Replacements in a nanobody against a Kribbella CBS domain protein

The target was a CBS domain protein from Kribbella: MAELVVGAIMTRNPVAVRPGTLFKDVVCALLAGEVCAVPVIDEGRKLVGIVAEGDILANLEFHGGLDPAPILRTGDGRKRWRMAAATTAAELMANAPCVVRVDTCTDRAARALAHSRQHLLCVVDNELRLVGVVTARNLLTLYQRSDDSIAAEVTALLTAHQGRPARTPADITINVCHGVVVLAGSLTYRSRVEQAGLVTSHVAGVVAVHNQLTYEVDDMLVTGF

The starting nanobody, numbered sequentially along its chain, was: QVQLQESGGGLVQPGGSLRLSCAASGRTSSIYSMGWFRQAPGKGREFVASITSSFSYTDYTDSVKGRFTISRDNAKNTMYLQMNNLKPEDTATYYCARGDVNQLLRDEEDVDHWGQGTQVTVSS

Predicted complex (target, then binder):
């Protein structure tokens, strides 16, 4: 099964900076990349951190650290005050980057991105070297898939059942229009109907699944507890 | 295909200490996060602590800061939670949690794999 992975949609050769990169050059990198955060890498391209727009804006918030330290010292307030004097990428790095692998599934990446404050995922190889980045715009390209491409993948998935006889596509009618998948036909077991809907809903670019499959035998009935 | 096995739970008096362990087996990757969630009787599962595989970033729920320390041993593929100065409100089933990305766990939605849980009871 060929599930879409981050490697298929990531921005390759992303804009990145070094720990010694000066403040204004970090700002230039953010603006040039049109991103809310920029990775920090070493000479071997190993990821060492990330600088987000918010990390930079502490400078403006506290006038380069000339403001007095916050009187009521919350963890975030005092940290932002100390960062206001930062002049290099190394000093600007405040929070862990969100890191994924090239083979991370796109739905998992979407979940990670939704929970990210930095709105950017760093994509690395097995040696922690930066090979790409993923933003929301990269994920939105999944919806550019044609209906025919979606239908082909759904057909392949629904005909390929591991460890048992596959039902042919002739028993399931698959129609895709504007990313909405309609499944129709009759299968033997309710569990197979439910599985078909679930598998289809995980295909990248699918907007909705209208599962109109019927079954002959309800093999999911509970006869106790 | 990651399996998580907790150990180290038990009964302890208030003020005591326990060390929880979580060993991961199966397909391993250098890019992950791990953490602990807990569930007291009649309550939902809540975040306790998390650690990332890279950069060793940690986070803790407020009620355990200064008392609990999360750590990991990459050679043993094991995560630990050192729990000191235990209080009756720490009584719960503690679940090991693992995410398939390097992102601190904070919500159940961040978790890709769960352990079976280990009981910690703090009473005199």
């Amino acid at each position: 099964m060929a599930e879409l992975v981050v490697g298929a949609i990531m921005t390759r050769n992303p804009v990145a900076v070094r720990p010694g990169t000066l403040f204004k050059d970090v700002v230039c990198a953010l603006l040039a990349g049109e991103v809310c955060a920029v990775p920090v890498i070493d000479e071997g391209r190993k990821l060492v951190g990330i600088v987000a727009e918010g990390d930079i804006l502490a400078n403006l918030e506290f006038h380069g650290g000339l403001d007095p330290a916050p009187i009521l010292r919350t963890g975030d307030g005092r940290k932002r005050w100390r960062m206001a004097a930062a002049t290099t990428a190394a000093e600007l790095m405040a929070n862990a980057p969100c890191v994924v692998r090239v083979d991370t599934c796109t739905d998992r990446a979407a979940r990670a991105l939704a929970h990210s404050r930095q709105h950017l995922l760093c994509v690395v190889d097995n040696e922690l070297r930066l090979v790409g980045v993923v933003t929301a715009r990269n994920l939105l390209t999944l919806y550019q898939r044609s209906d025919d491409s979606i239908a082909a993948e759904v057909t392949a998935l629904l005909t390929a059942h591991q460890g048992r006889p596959a039902r042919t596509p002739a028993d399931i009618t698959i129609n895709v229009c504007h990313g909405v998948v309609v499944l129709a036909g009759s299968l033997t077991y309710r569990s197979r109907v439910e599985q078909a809907g679930l598998v289809t809903s995980h295909v990248a670019g699918v907007v909705a699944v209208h599962n109109q499959l019927t079954y002959e035998v309800d093999d999911m009935l509970v006869t106790g507890f | 295909q990651v399996q998580l096995q907790e150990s180290g739970g038990g009964l302890v008096q208030p003020g005591g200490s326990l060390r929880l362990s979580c060993a991961a087996s199966g397909r391993t990757s250098s890019i992950y996060s791990m953490g602990w969630f807990r569930q007291a009787p009649g309550k939902g599962r809540e975040f306790v602590a998390s650690i990332t595989s890279s950069f060793s970033y940690t986070d803790y729920t407020d009620s355990v800061k200064g008392r609990f320390t999360i750590s990991r041993d990459n050679a043993k593929n094991t995560m630990y939670l050192q729990m000191n100065n235990l209080k009756p409100e720490d009584t719960a089933t503690y679940y090991c949690a693992r995410g398939d990305v390097n992102q601190l766990l904070r919500d159940e939605e961040d978790v890709d794999h769960w352990g079976q849980g280990t009981q910690v009871t703090v009473s005199s």

Nothing was measured at the bench, so every structure and change in binding here is a prediction.

The first mutant was S29D/F55M. Ser29 in CDR1 had hydrogen-bonded to target Arg101, and Phe55 in CDR2 had rested on target Leu47, Val48 and Pro97. The pair was predicted to be strongly affinity-reducing and was dropped. No reliable binding arrangement emerged. Losing the aromatic ring from a hydrophobic patch may have hurt, but either replacement could have been responsible.

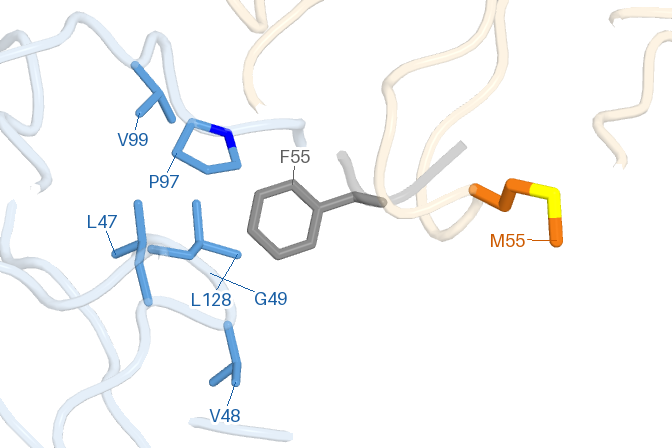
F55M, with the old side chain gray, the new one orange, and target residues including Leu47, Val48 and Pro97 blue. In every panel, a dashed line is a polar contact in that particular model; the text goes by what most predictions agree on, which may be fewer bonds.

D100G/D112A altered CDR3, where Asp100 had grazed target Arg108 and Asp112 had formed salt bridges with target Arg108 and Arg111. It pushed predicted binding sharply downward, so the starting nanobody stayed. The mutant could not be placed with confidence. Removing acidic side chains beside these arginines probably cost electrostatic attraction, though glycine may also have loosened the loop.

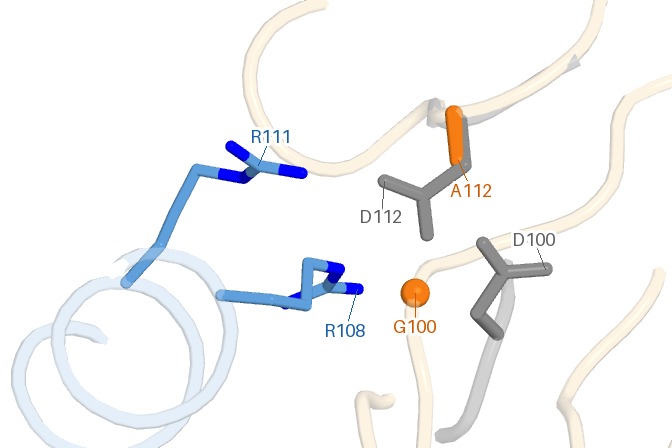
D100G/D112A, overlaid on the earlier pose, beside target Arg108 and Arg111.

N102S shortened a CDR3 residue that had hydrogen-bonded to the backbone of target Pro97 and paired, backbone to backbone, with target Val99. For binding, it was predicted to be beneficial, and this mutant became the working design. Serine kept the pairing and packing with Val99 but lost the Pro97 bond. Binder Ile31 gained contact with target Leu128, while binder Arg106 approached the like-charged target Arg117. These mixed changes did not readily explain the gain.

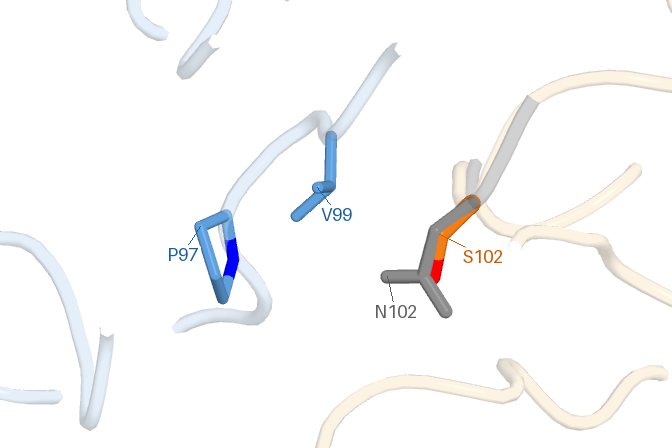
N102S beside target Pro97 and Val99.

Q103T replaced a CDR3 glutamine that had lain against target Cys98 and Ala112 and hydrogen-bonded to the latter's backbone. Versus the working design, the mutant was expected to bind worse, so Gln103 stayed. Threonine retained only the Cys98 contact, apparently being too short to reach from the target's strand to its helix.

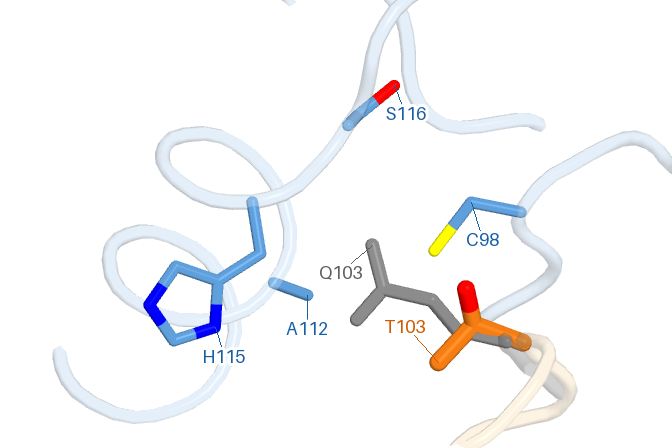
Q103T among target Cys98, Ala112, His115 and Ser116.

G99S/D100E changed neighbouring CDR3 residues that had each only brushed target Arg108. The prediction classed it as affinity-enhancing, and both replacements were carried forward. Ser99 now hydrogen-bonded to Arg108, while Glu100 lightly touched target Arg101 and Arg108. Binder Val101 reached target Ala112, and binder Arg106 no longer crowded target Arg117. The new hydrogen bond and reduced repulsion were plausible contributors, but neither replacement was tested alone.

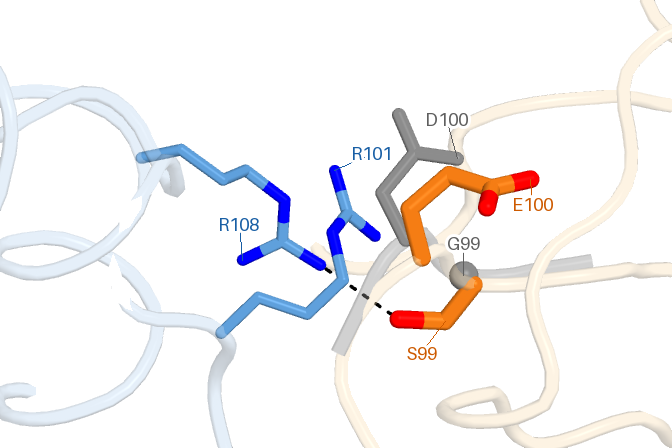
G99S/D100E beside target Arg101 and Arg108.

Next came I31V/Y57S. Ile31 in CDR1 had contacted target Val99, Arg101, Val124 and Leu128, and Tyr57 in CDR2 had leaned on target Asn95 and Ala96. The pair moved computed binding upward and joined the working design. Val31 sat against target Val99, Val100 and Arg101, while Ser57 scarcely reached Ala96. Binder Ser29 regained its hydrogen bond to target Arg101 and binder Phe55 spread onto target Ala96, although binder Asp110 lost packing against target His115. Together, the smaller side chains may have let the loops seat better.

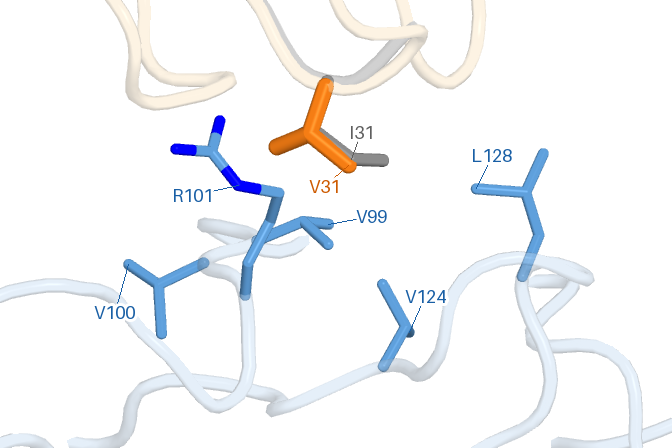
I31V among target Val99, Val100, Arg101, Val124 and Leu128.

S99A/E100D revisited CDR3, where Ser99 had bonded to target Arg108 and Glu100 had by now formed a salt bridge with target Arg101. Its modelled effect on binding was detrimental, and it was set aside. Ala99 only skimmed Arg108, and Asp100 had no lasting target contact. Binder Asp112 gained packing on target Arg108 as binder Asp110 lost it on target Arg111. The missing hydroxyl, the shorter acid, or both probably caused the decline.

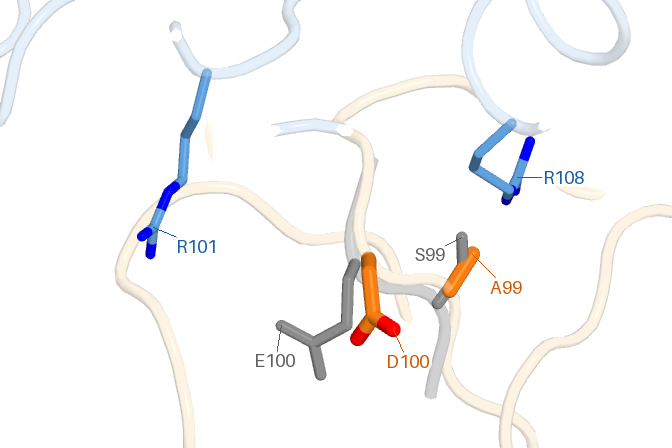
S99A/E100D beside target Arg101 and Arg108.

In V101Y/S102T, binder Val101 had nestled among target Val100, Arg108 and Ala112, and binder Ser102 had paired with the backbone of target Val99. Compared with the working design, the mutant was predicted to bind far worse and was not kept. The nanobody shifted. Tyr101 bonded backbone to backbone with target Arg101 and lay against target Asp103, Thr104 and Arg108, while Thr102 touched target Val100 without the Val99 pairing. Binder Val31 also left target Val99 and Val100. Tyrosine may have been too bulky for valine's niche, though the branched threonine could have contributed.

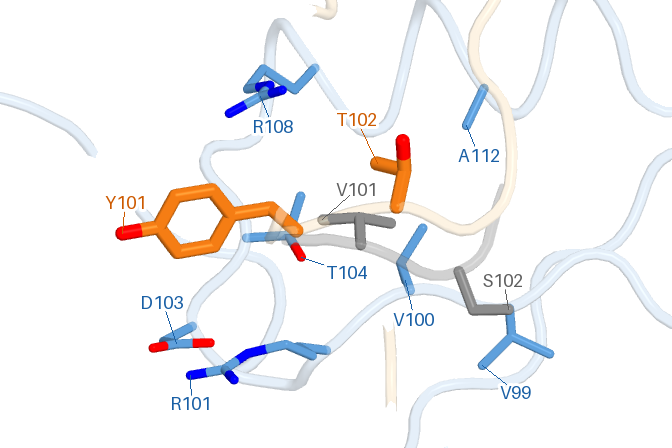
V101Y/S102T, with the old binder overlaid on the new pose, near target Val99, Val100, Arg101, Thr104 and Arg108.

S29F/S99P replaced binder serines that had hydrogen-bonded to target Arg101 and Arg108, respectively. It came out as strongly affinity-reducing in the prediction, and both serines stayed. There was no trustworthy pose to inspect. Neither new side chain could supply a hydroxyl to the arginines, and proline might also have distorted CDR3.

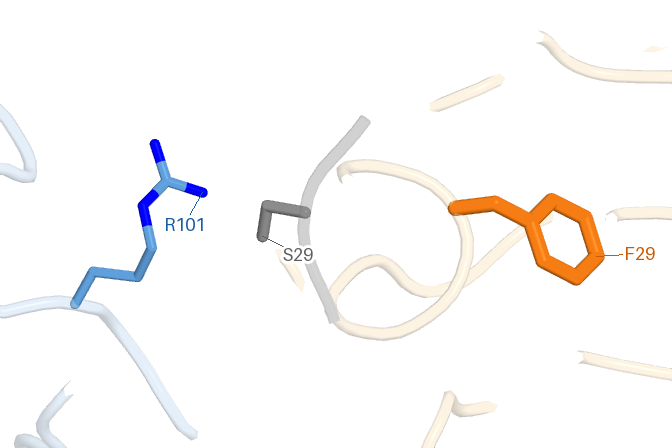
S29F, overlaid on the earlier pose, beside target Arg101.

S102N restored the original asparagine where binder Ser102 had packed and paired with target Val99. It left predicted binding essentially where it was, and serine was retained. Asparagine made the same contacts, without its earlier bond to target Pro97. Serine's advantage therefore seemed to depend on the surrounding design, whereas the backbone pairing accepted either residue.

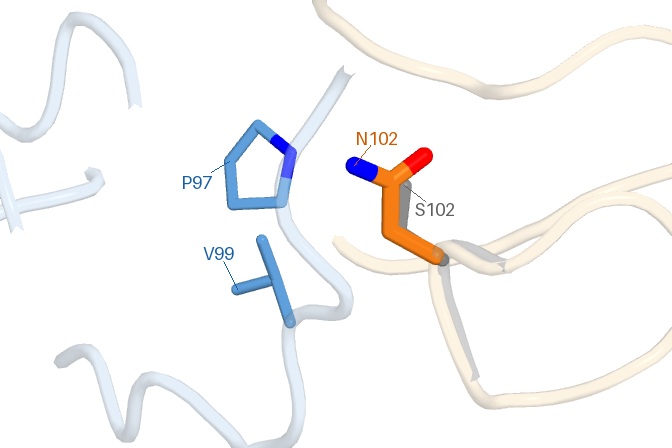
S102N beside target Pro97 and Val99.

S30D/S56D placed acids at CDR1 Ser30, which had grazed target Leu128, and CDR2 Ser56, which had lacked a regular partner. For binding, the pair was computed to be about neutral, and it was not adopted. Asp30 rested against Leu128 and Asp56 remained unengaged. Neither formed a salt bridge, which probably explained why the extra charge brought no benefit.

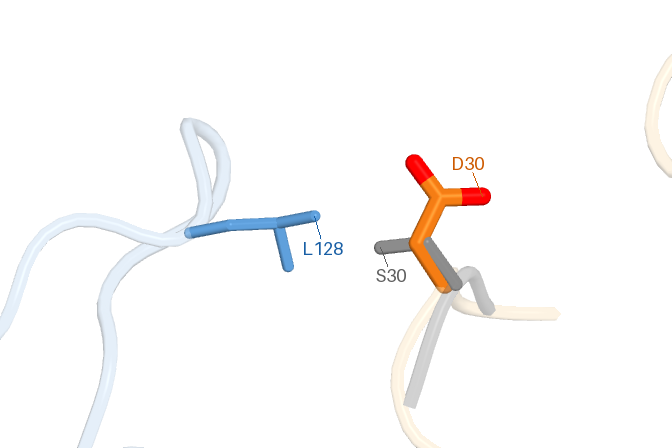
S30D beside target Leu128.

F55V/V101M exchanged hydrophobic binder residues. Phe55 had covered target Leu47, Val48, Gly49, Ala96 and Pro97, and Val101 had touched target Val100, Arg108 and Ala112. Against the working design, the mutant was expected to bind less well, so it was discarded. Val55 lost Ala96, Met101 kept valine's partners, and binder Ser54 gained contact with target Val99. Thinner coverage of the patch or methionine's greater flexibility could have been the cost.

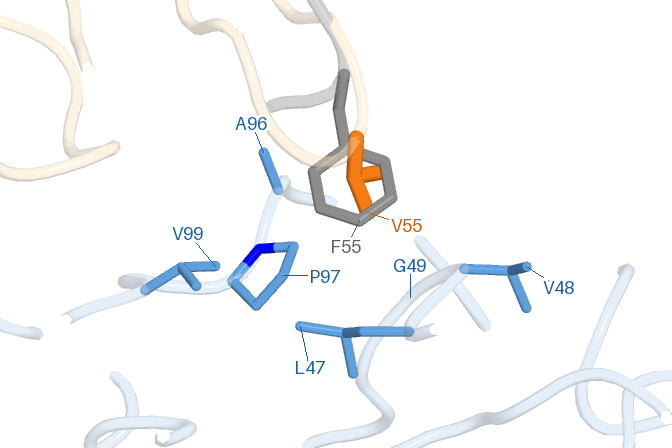
F55V among target Leu47, Val48, Gly49, Ala96 and Pro97.

V101E put a charge where binder Val101 had fitted between target Val100, Arg108 and Ala112. It drove modelled binding steeply downward, and valine stayed. No dependable complex was found. Despite the nearby arginine, this niche seemed to need nonpolar packing, and burying a carboxylate there would probably cost more in lost hydration than it returned.

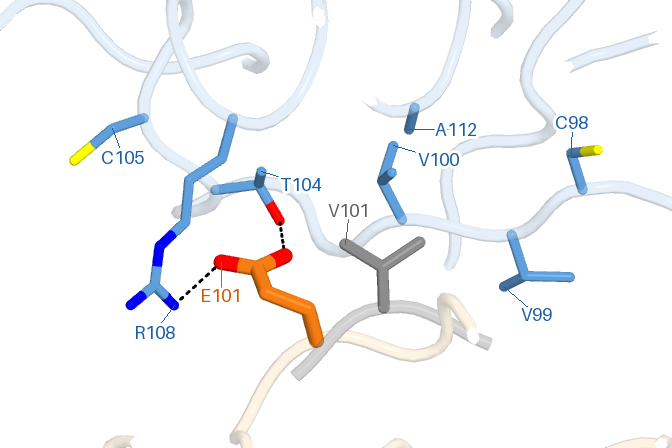
V101E among target residues including Val100, Thr104, Arg108 and Ala112.

In V31T/S57N, binder Val31 had lain along target Val99, Val100 and Arg101, and binder Ser57 had just brushed target Ala96. The pair was predicted to be detrimental to binding and was left out. Thr31 kept the same neighbours, Asn57 settled on Ala96, and binder Glu109 reached target His115. However, binder Phe55 lost target Ala96, and binder Ser29 lost its bond to target Arg101. Threonine may have been too polar for that surface, or asparagine, like the earlier tyrosine, may have competed with Phe55.

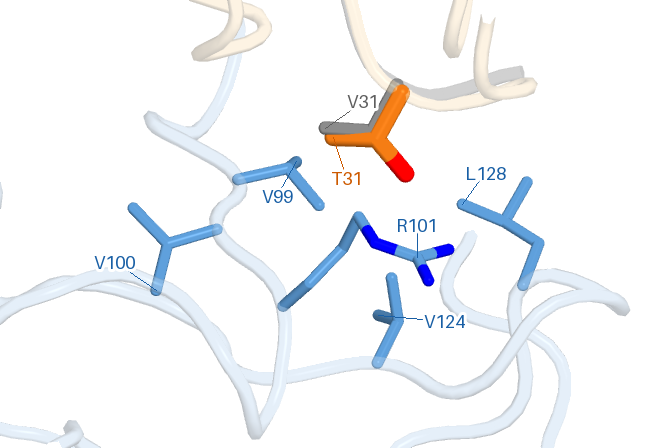
V31T among target Val99, Val100, Arg101, Val124 and Leu128.

The best design overall carried I31V/Y57S/G99S/D100E/N102S. It was predicted to bind far better than the starting nanobody, with a confidently modelled interface.

Its sequence was: QVQLQESGGGLVQPGGSLRLSCAASGRTSSVYSMGWFRQAPGKGREFVASITSSFSSTDYTDSVKGRFTISRDNAKNTMYLQMNNLKPEDTATYYCARSEVSQLLRDEEDVDHWGQGTQVTVSS

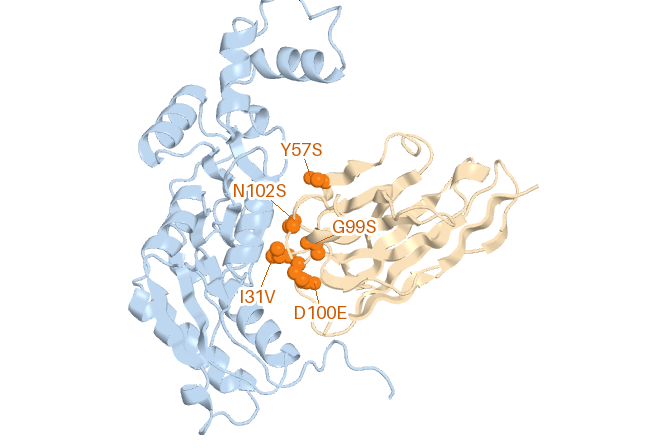
The whole final complex, with the target pale blue, the binder pale orange, and side chains that differ from the start as orange spheres.

The predictions favored a binder whose CDR3 paired with the strand at target Val99 and reached across to the helix bearing target Arg108. Within that loop, they preferred a compact hydrophobic valine at 101, serine or asparagine at 102, and a glutamine at 103 long enough to reach target Ala112. The target's basic residues suited well-placed polar partners: binder Ser29 and Glu100 for Arg101, binder Ser99 for Arg108, and binder Asp110 along the helix by Arg111 and His115. Outside CDR3, the favored combination was a small nonpolar Val31, an aromatic Phe55 over the patch around target Leu47 and Pro97, and a small Ser57 nearby, although many of these preferences rested on paired replacements.

The predictions argued against an acid at binder position 101 or a short side chain at 103 and, less certainly, against bulk at 101, proline at 99, or stripping the hydroxyls and acids that faced the arginines. Acids added without a charged partner offered no expected gain.